The target is a DUF3572 family protein from Salinarimonadaceae.

Target sequence: MKLPSPDQARETAIAVFARIVADEERLGRFFDLTGLRPDGIREASTTPQFFEAVLDHVVNYEPLLVEIAAELDMDPHAIVAAHACLAPRPPE

Starting nanobody, numbered sequentially like the target: QVQLQESGGGLVQAGGSLRLSCTVSGRTSSYYVLGWFRQAAGKGREFVAAMIWISDITYHTDSVKGRFTISKDSAKNTMYLQMNSLKPEDTAVYYCAHVTPLSPSGKGSRADNWGQGTQVTVSS

The predicted pose of the binder on its target:
Amino acid sequence: MKLPSPDQARETAIAVFARIVADEERLGRFFDLTGLRPDGIREASTTPQFFEAVLDHVVNYEPLLVEIAAELDMDPHAIVAAHACLAPRPPE
Amino acid sequence: QVQLQESGGGLVQAGGSLRLSCTVSGRTSSYYVLGWFRQAAGKGREFVAAMIWISDITYHTDSVKGRFTISKDSAKNTMYLQMNSLKPEDTAVYYCAHVTPLSPSGKGSRADNWGQGTQVTVSS
């Protein structure tokens, strides 16, 4: 599996987030499960942690991952790789 | 039902600027992805820019990057397209629409719930 660049991973996260916000049920679940509030999204979206959180939400719920990957004409593994690119490294 | 209304088009000389507006009425939800498309005479509609409404996240086609800026006024339910350094090739009818991205770059994005369009004409 080829890892994307950080810029490519961010672009993937943006496209994934756009698919979530276009669906009221998906967006409601996103807020409920991530703990982010609607009035804090603008500020949150200025940080790389936001894009990691978007991808984390999706990769941890396979039905959504598969649906969004199909909608974006992407292999689900590409979304998983983008998440891995943005995820914090665990301490050694 | 959500309705979109464009305004702000007109005639401008090359190098000039225009600001287009897209006013959203009907449902009060602010969770849409809204965007701008354009159609030059004899051509298909072309993606220009889009905004994820609840955030500052935007994306643009390469040809307008750096020249066009998308923004919003949430209190007025209005999206703007600030067009600077206009070129004759920017001449088109500009539409706002709900956008469904089909790829990370915005290529192949599907759109629906179109507004009526506003004409932008850039003279050389």

All structures and binding effects described here come from computation, and none from experiment.

Q: The nanobody's Pro101, in CDR3, rests against the target's Ala18. What happens if it changes to Gly?

A: Predicted binding is essentially unchanged, so the starting design remains the parent sequence. Gly101 only grazes the target's Arg19, but the binder's Leu102 takes over Ala18 and its Thr100 gains a backbone hydrogen bond to Arg19. These gains may offset the lost proline contact.

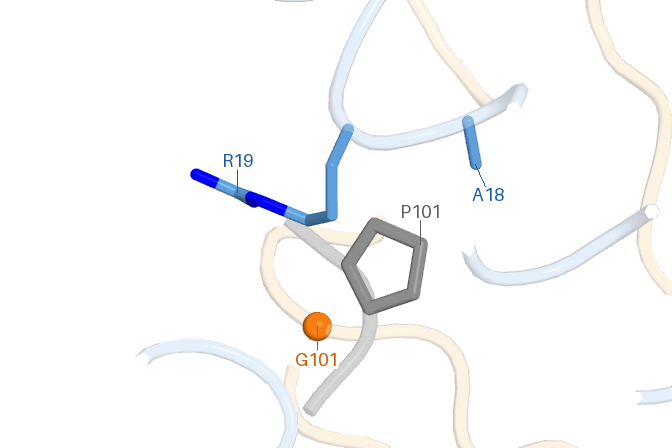
Pro101 to Gly near the target's Ala18 and Arg19, with the old side chain gray, the new one orange and target residues blue. Each close-up shows one of several predicted models, with close polar atoms joined by dashes; the text follows the consensus of the predictions, so the two can differ.

Q: Ser55, in CDR2, lightly touches the target's Phe17, Ile41, Arg42 and Ser45. What does Ser55 to Trp do?

A: Predicted affinity rises, and this design becomes the parent sequence. The pose shifts, and Trp55 lies against the target's Phe17, Val21, Phe31, Pro38, Ile41 and Arg42, with a hydrogen bond to the Pro38 backbone. The large ring probably covers a hydrophobic patch that serine leaves exposed.

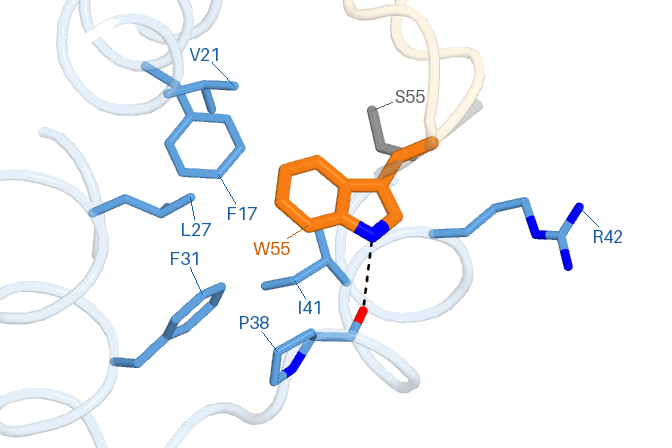
Ser55 to Trp among the target's Phe17, Val21, Phe31, Pro38, Ile41 and Arg42.

Q: Asp56 forms a salt bridge with the target's Arg42, Ile57 contacts its Ile14, Phe17 and Ser45, and Val99 brushes its Arg19 and Ala22. How do Asp56 to Asn, Ile57 to Thr and Val99 to Ile fare together?

A: The design is a far poorer predicted binder and is dropped. No reliable pose emerges. Losing both a charge pair and hydrophobic bulk in CDR2 could be responsible, though the changes cannot be separated.

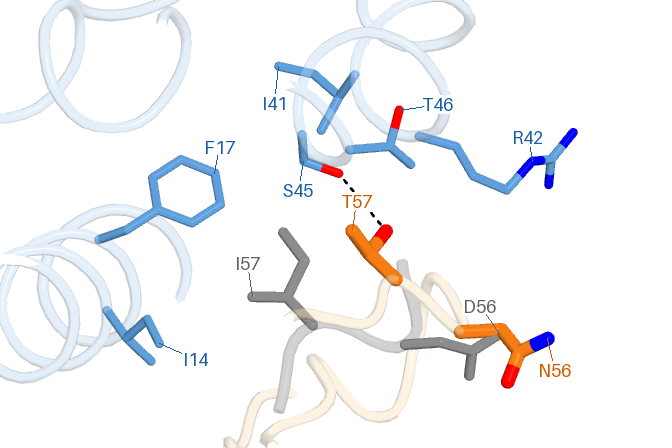
Ile57 to Thr and Asp56 to Asn beside the target's Ile14, Phe17, Arg42 and Ser45.

Q: Trp55 covers the patch around the target's Phe17, while in CDR3 Pro101 meets its Ala22 and Leu102 its Glu71. What follows from Trp55 to Tyr, Pro101 to Ala and Leu102 to Phe?

A: This is expected to be a stronger binder, and all three changes enter the parent sequence. In a shifted pose, Tyr55 keeps the target's Phe17, Val21 and Ile41, Ala101 makes only glancing contacts, and Phe102 settles on the target's Ile14, Ala15 and Ala18. Small alanines plausibly let a ring lie close to the helix, but no change can be credited alone.

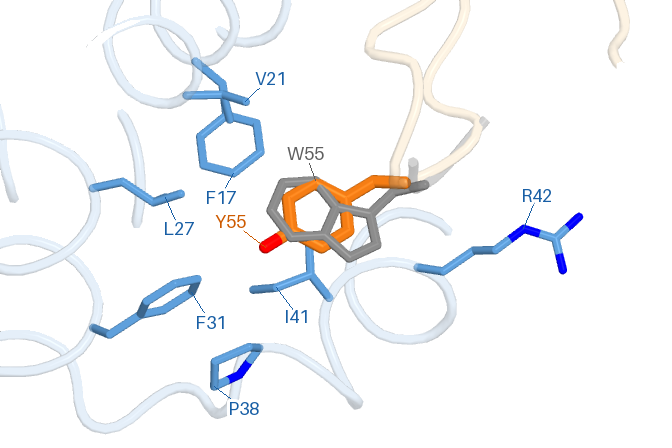
Trp55 to Tyr, with the target's Phe17, Val21, Phe31, Pro38 and Ile41.

Q: Tyr31, in CDR1, leans on the target's Val21 and Leu27, and Ser103, in CDR3, skims its Ala15, Leu72 and Met74. What about Tyr31 to Leu with Ser103 to Tyr?

A: Predicted affinity falls sharply, and the parent sequence stays. Leu31 has no lasting contact. Tyr103 reaches the target's Glu11, Ala15 and Leu72, but the pose moves, and the binder's Ile52, Tyr55 and Ile57 lose Ala18, Phe17 and Ile14, respectively. The new contacts seem a poor trade for that central packing.

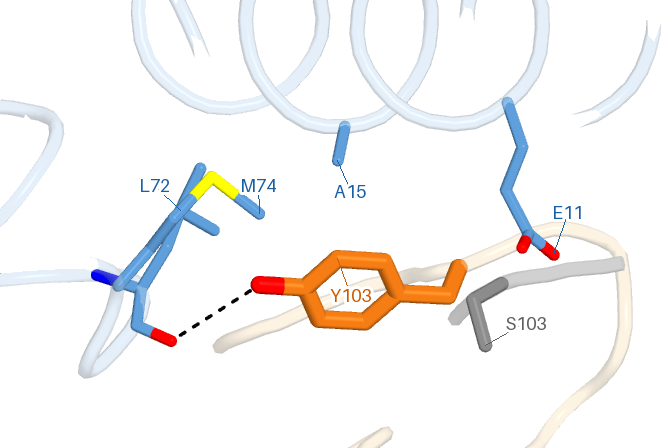
Ser103 to Tyr near the target's Glu11, Ala15, Leu72 and Met74, with the old binder overlaid on the new pose.

Q: In CDR3, Thr100 makes a backbone hydrogen bond to the target's Arg19, and Ser109 has no consistent target contact. What is the effect of Thr100 to Ile and Ser109 to Asp?

A: Predicted binding is improved, and both changes are carried forward. Ile100 keeps the backbone bond and Asp109 stays off the target, so their own contacts do not explain the gain. The effect may come through loop shape, since the binder's Pro104 now meets the target's Ala15 and its Ser105 hydrogen bonds to the Asp73 backbone.

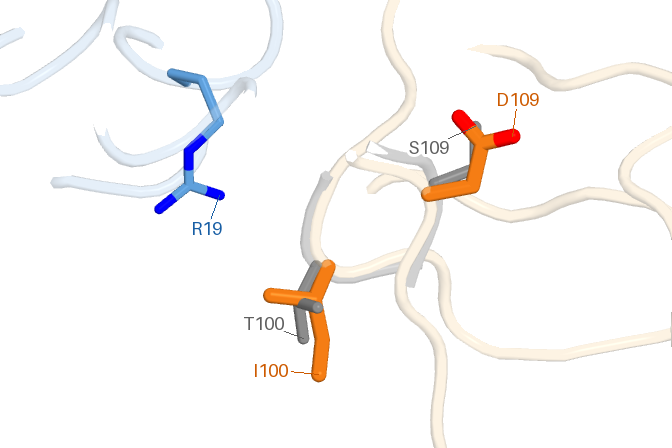
Thr100 to Ile and Ser109 to Asp, with the target's Arg19.

Q: Ser103 now sits against the target's Leu72 and hydrogen bonds to its backbone. How does Ser103 to Tyr fare alone?

A: The design is expected to be a much weaker binder and is set aside. Tyr103 adds contacts with the target's Asp73 and Met74, but the binder's Phe102 loses Ala18 and its Pro104 loses Thr12 and Ala15. A bulky residue here apparently pulls its neighbors away from the helix.

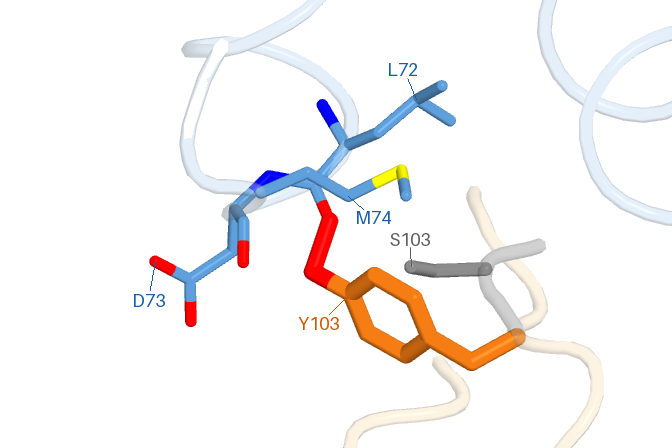
Ser103 to Tyr beside the target's Leu72, Asp73 and Met74.

Q: Tyr55 rests on the target's Phe17, Val21 and Ile41. What does Tyr55 to Leu do?

A: Predicted binding is greatly reduced, and Tyr55 stays. The complex has no dependable pose. Leucine is hydrophobic too, so the broad, flat shape of a ring probably matters on this patch.

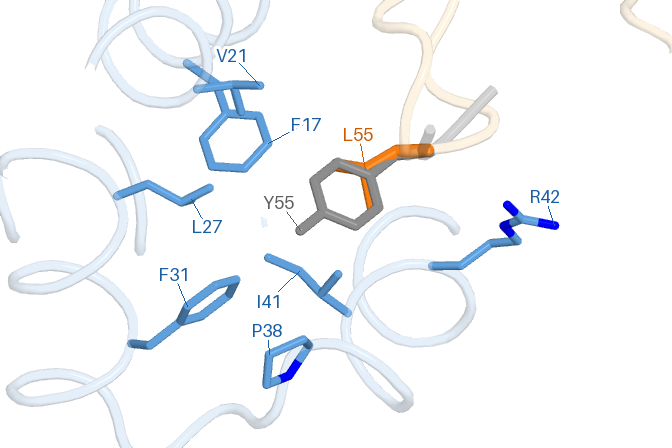
Tyr55 to Leu, with the target's Phe17, Val21 and Ile41.

Q: Asp56 both lies against the target's Arg42 and forms a salt bridge with it. What happens with Asp56 to Leu?

A: The result is a poorer predicted binder, and the parent sequence is retained. Leu56 still touches the target's Arg42 but cannot pair with its charge, which suggests that the salt bridge contributes more than contact alone.

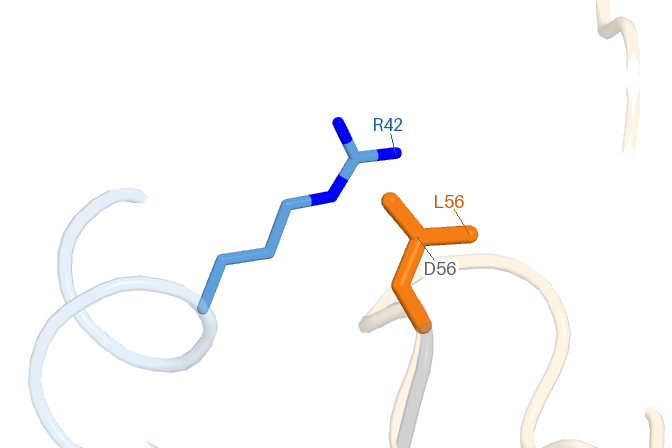
Asp56 to Leu next to the target's Arg42.

Q: Val33, in CDR1, contacts the target's Ala18. In CDR3, Gly108 grazes its Glu71, Leu72 and Asp73, and Arg110 hydrogen bonds to the Glu71 backbone while close to the like-charged Arg19. What comes of Val33 to Ile, Gly108 to Met and Arg110 to His?

A: Predicted affinity drops steeply, so none is kept. Ile33 adds the target's Val21 and Met108 reaches its Ala15 and Met74, while His110 loses steady contact. The pose shifts, separating the binder's Ile52 from Ala18 and its Tyr55 from Phe17. The added bulk may displace the central contacts.

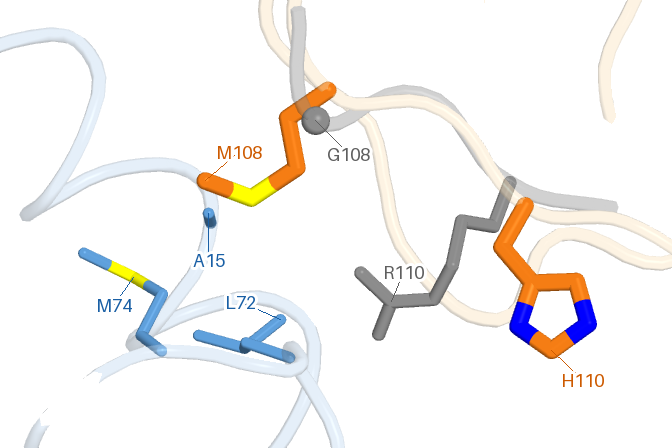
Gly108 to Met and Arg110 to His, with the target's Ala15, Leu72 and Met74 and the old binder overlaid on the new pose.

Q: Ile52, in CDR2, nestles against the target's Phe17, Ala18 and Val21, beside the patch under Tyr55, and Arg110 bonds to its Glu71 backbone. How do Ile52 to Tyr, Tyr55 to Gln and Arg110 to Ser perform?

A: This is a much poorer predicted binder and is discarded. No pose is convincing. Tyrosine may crowd position 52, and polar glutamine is probably ill suited to the hydrophobic patch, but their effects are not isolated.

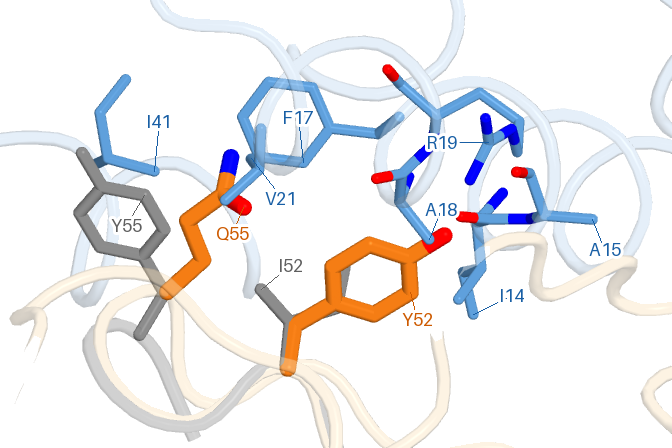
Tyr55 to Gln and Ile52 to Tyr, overlaid on the earlier pose with the target's Phe17, Ala18, Val21 and Ile41.

Q: Ala101 brushes the target's Arg19, Glu71 and Leu72, Phe102 covers its Ile14, Ala15 and Ala18, and Arg110 reaches its Glu71 backbone. What about Ala101 to Tyr, Phe102 to Trp and Arg110 to Phe?

A: Predicted binding is strongly reduced, leaving the parent sequence in place. Tyr101 makes only light contact and Phe110 nothing steady. Trp102 hydrogen bonds to the target's Glu11 but gives up Ala18, and the binder's framework Lys65 loses its salt bridge to Glu11. The larger rings seem to disrupt more than they add.

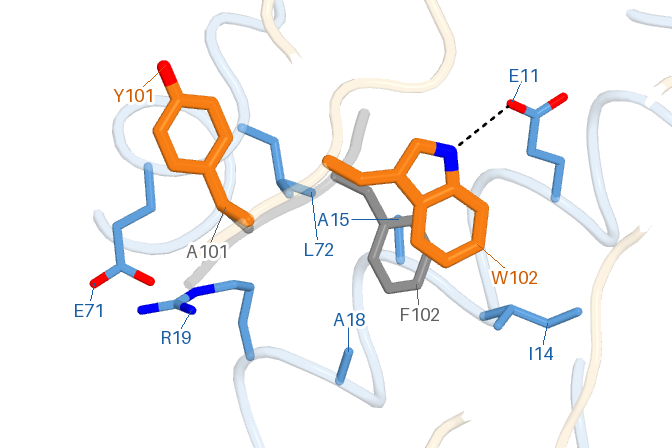
Phe102 to Trp and Ala101 to Tyr near the target's Glu11, Ile14, Ala15, Ala18 and Arg19.

Q: Ile52 sits on the target's Phe17, Ala18 and Val21, while Ile54 and Ile100 make backbone hydrogen bonds to its Arg42 and Arg19, respectively. What follows from Ile52 to Leu, Ile54 to Val and Ile100 to Pro?

A: A far weaker binder is expected, and the design is dropped. Its placement on the target is uncertain. Proline restricts the backbone and lacks an amide hydrogen, so it may disturb the Arg19 bond, though either conservative change could also contribute.

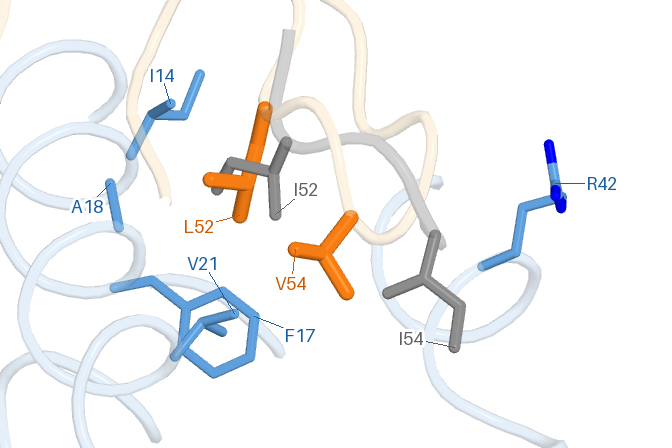
Ile52 to Leu and Ile54 to Val, with the target's Phe17, Ala18, Val21 and Arg42.

Q: Tyr55 contacts the target's Phe17, Val21 and Ile41, with Arg42 nearby. What does Tyr55 to Asp do?

A: Predicted affinity falls a long way, and the change is not kept. No trustworthy pose is found. Removing the ring and placing a charge against nonpolar side chains likely costs more than the target's Arg42 could repay.

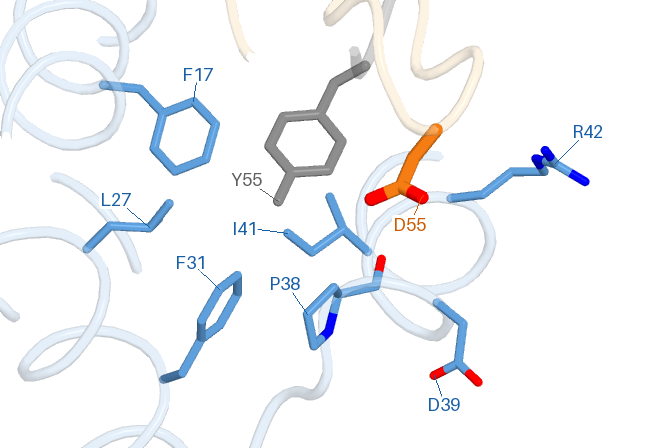
Tyr55 to Asp near the target's Phe17, Phe31, Ile41 and Arg42.

Q: Tyr55 occupies that same patch, Ser103 bonds to the target's Leu72 backbone, and Gly108 skims its Glu71 to Asp73. How do Tyr55 to Lys, Ser103 to Thr and Gly108 to Thr fare?

A: The design is a far poorer predicted binder, so the parent sequence stands. There is no reliable pose to inspect. Lysine would put a positive charge on a hydrophobic surface beside the target's Arg42, a plausible cause, although the threonines may share the blame.

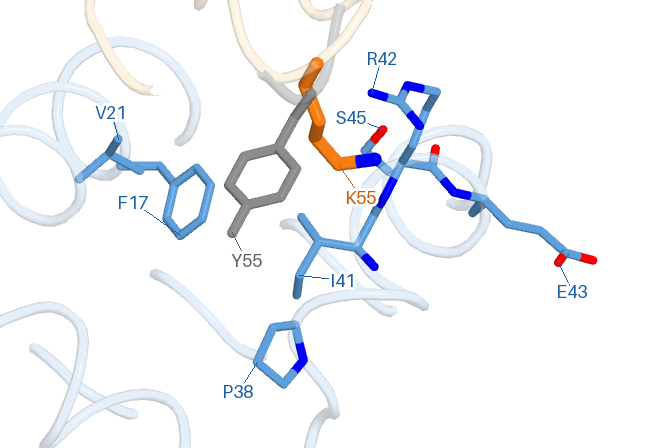
Tyr55 to Lys, overlaid on the earlier pose with the target's Phe17, Val21, Ile41 and Arg42.

Q: Ile52 meets the target's Phe17, Ala18 and Val21, Ile100 bonds to its Arg19 through the backbone, and Ala101 lightly touches Arg19, Glu71 and Leu72. What is the effect of Ile52 to Arg, Ile100 to Pro and Ala101 to Thr?

A: Predicted binding is sharply reduced, and none of these carries forward. The pose is unresolved. Arginine would bring a long, charged side chain into a nonpolar site, and proline may again distort CDR3.

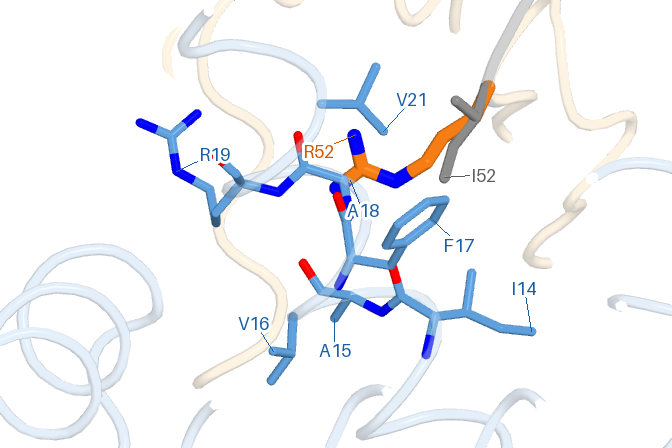
Ile52 to Arg, overlaid on the earlier pose with the target's Phe17, Ala18 and Val21.

Q: Ile57 lies against the target's Ile14, Phe17 and Ser45, and Pro104 against its Thr12 and Ala15. What happens with Ile57 to Met and Pro104 to Asn?

A: This design is expected to be a much weaker binder and is not adopted. Met57 keeps the target's Phe17 and reaches Phe50 but leaves Ile14 and Ser45, while Asn104 has no stable contact. The binder's Tyr55 also loses Val21, and its Lys65 loses a salt bridge to Asp7. Both loops probably fit less snugly.

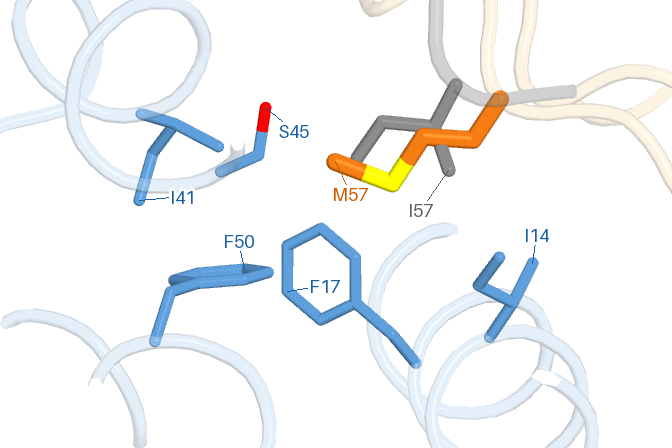
Ile57 to Met among the target's Ile14, Phe17, Ser45 and Phe50.

Q: Tyr31 touches the target's Val21 and Leu27, Phe102 its Ile14, Ala15 and Ala18, and Pro104 its Thr12 and Ala15. What comes of Tyr31 to Phe, Phe102 to Tyr and Pro104 to Lys?

A: Predicted affinity falls greatly, and the parent sequence stays. With no credible pose, contacts cannot explain the result. A hydroxyl at 102 or a flexible, charged residue at 104 might suit the largely nonpolar helix face poorly.

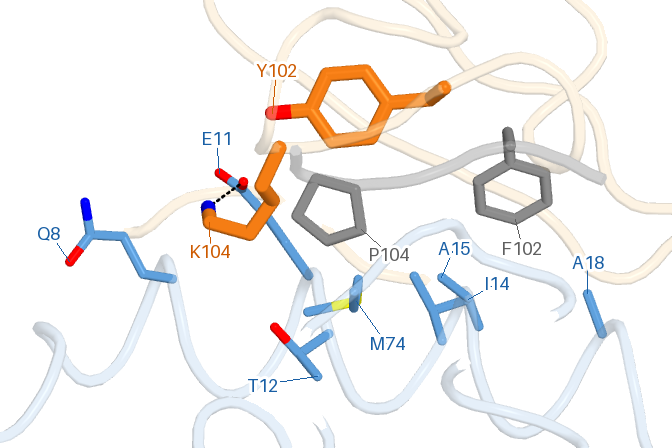
Phe102 to Tyr and Pro104 to Lys near the target's Thr12, Ile14, Ala15 and Ala18.

The best design overall carries Ser55 to Tyr, Thr100 to Ile, Pro101 to Ala, Leu102 to Phe and Ser109 to Asp. It is a far better predicted binder than the starting nanobody, and its interface is modelled with confidence.

Final sequence: QVQLQESGGGLVQAGGSLRLSCTVSGRTSSYYVLGWFRQAAGKGREFVAAMIWIYDITYHTDSVKGRFTISKDSAKNTMYLQMNSLKPEDTAVYYCAHVIAFSPSGKGDRADNWGQGTQVTVSS

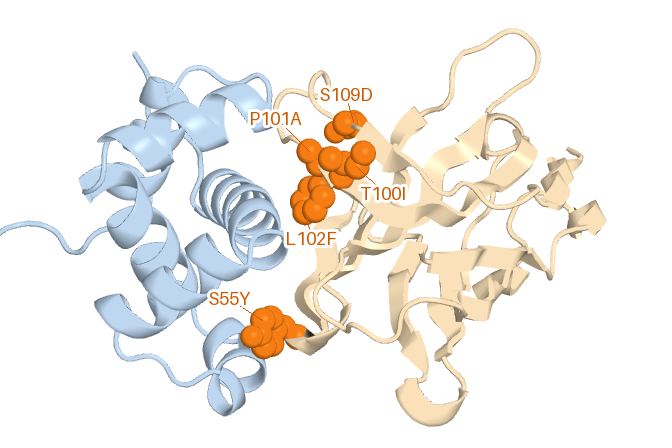
The whole final complex, with the target pale blue, the binder pale orange and side chains that differ from the start as orange spheres.

The predictions favor a binder that covers the target's hydrophobic helix face at Ile14, Ala15, Phe17, Ala18 and Val21, extending to Ile41. On the nanobody, the clearest preferences come from single changes: an aromatic ring at 55, an acidic residue at 56 to pair with the target's Arg42, and a small serine at 103 beside the target's Leu72. The binder's Tyr31, Ile52, Ile57, Phe102 and Pro104 supply further nonpolar packing, and Ile100 and Arg110 make hydrogen bonds involving backbone atoms, though these positions were varied only in combination.

The predictions disfavor leucine or aspartate at 55, an uncharged leucine at 56 and a bulky tyrosine at 103. Less certainly, they argue against charge at 52, proline at 100 and extra bulk in CDR3 that gains contacts at the edge while loosening those at the center.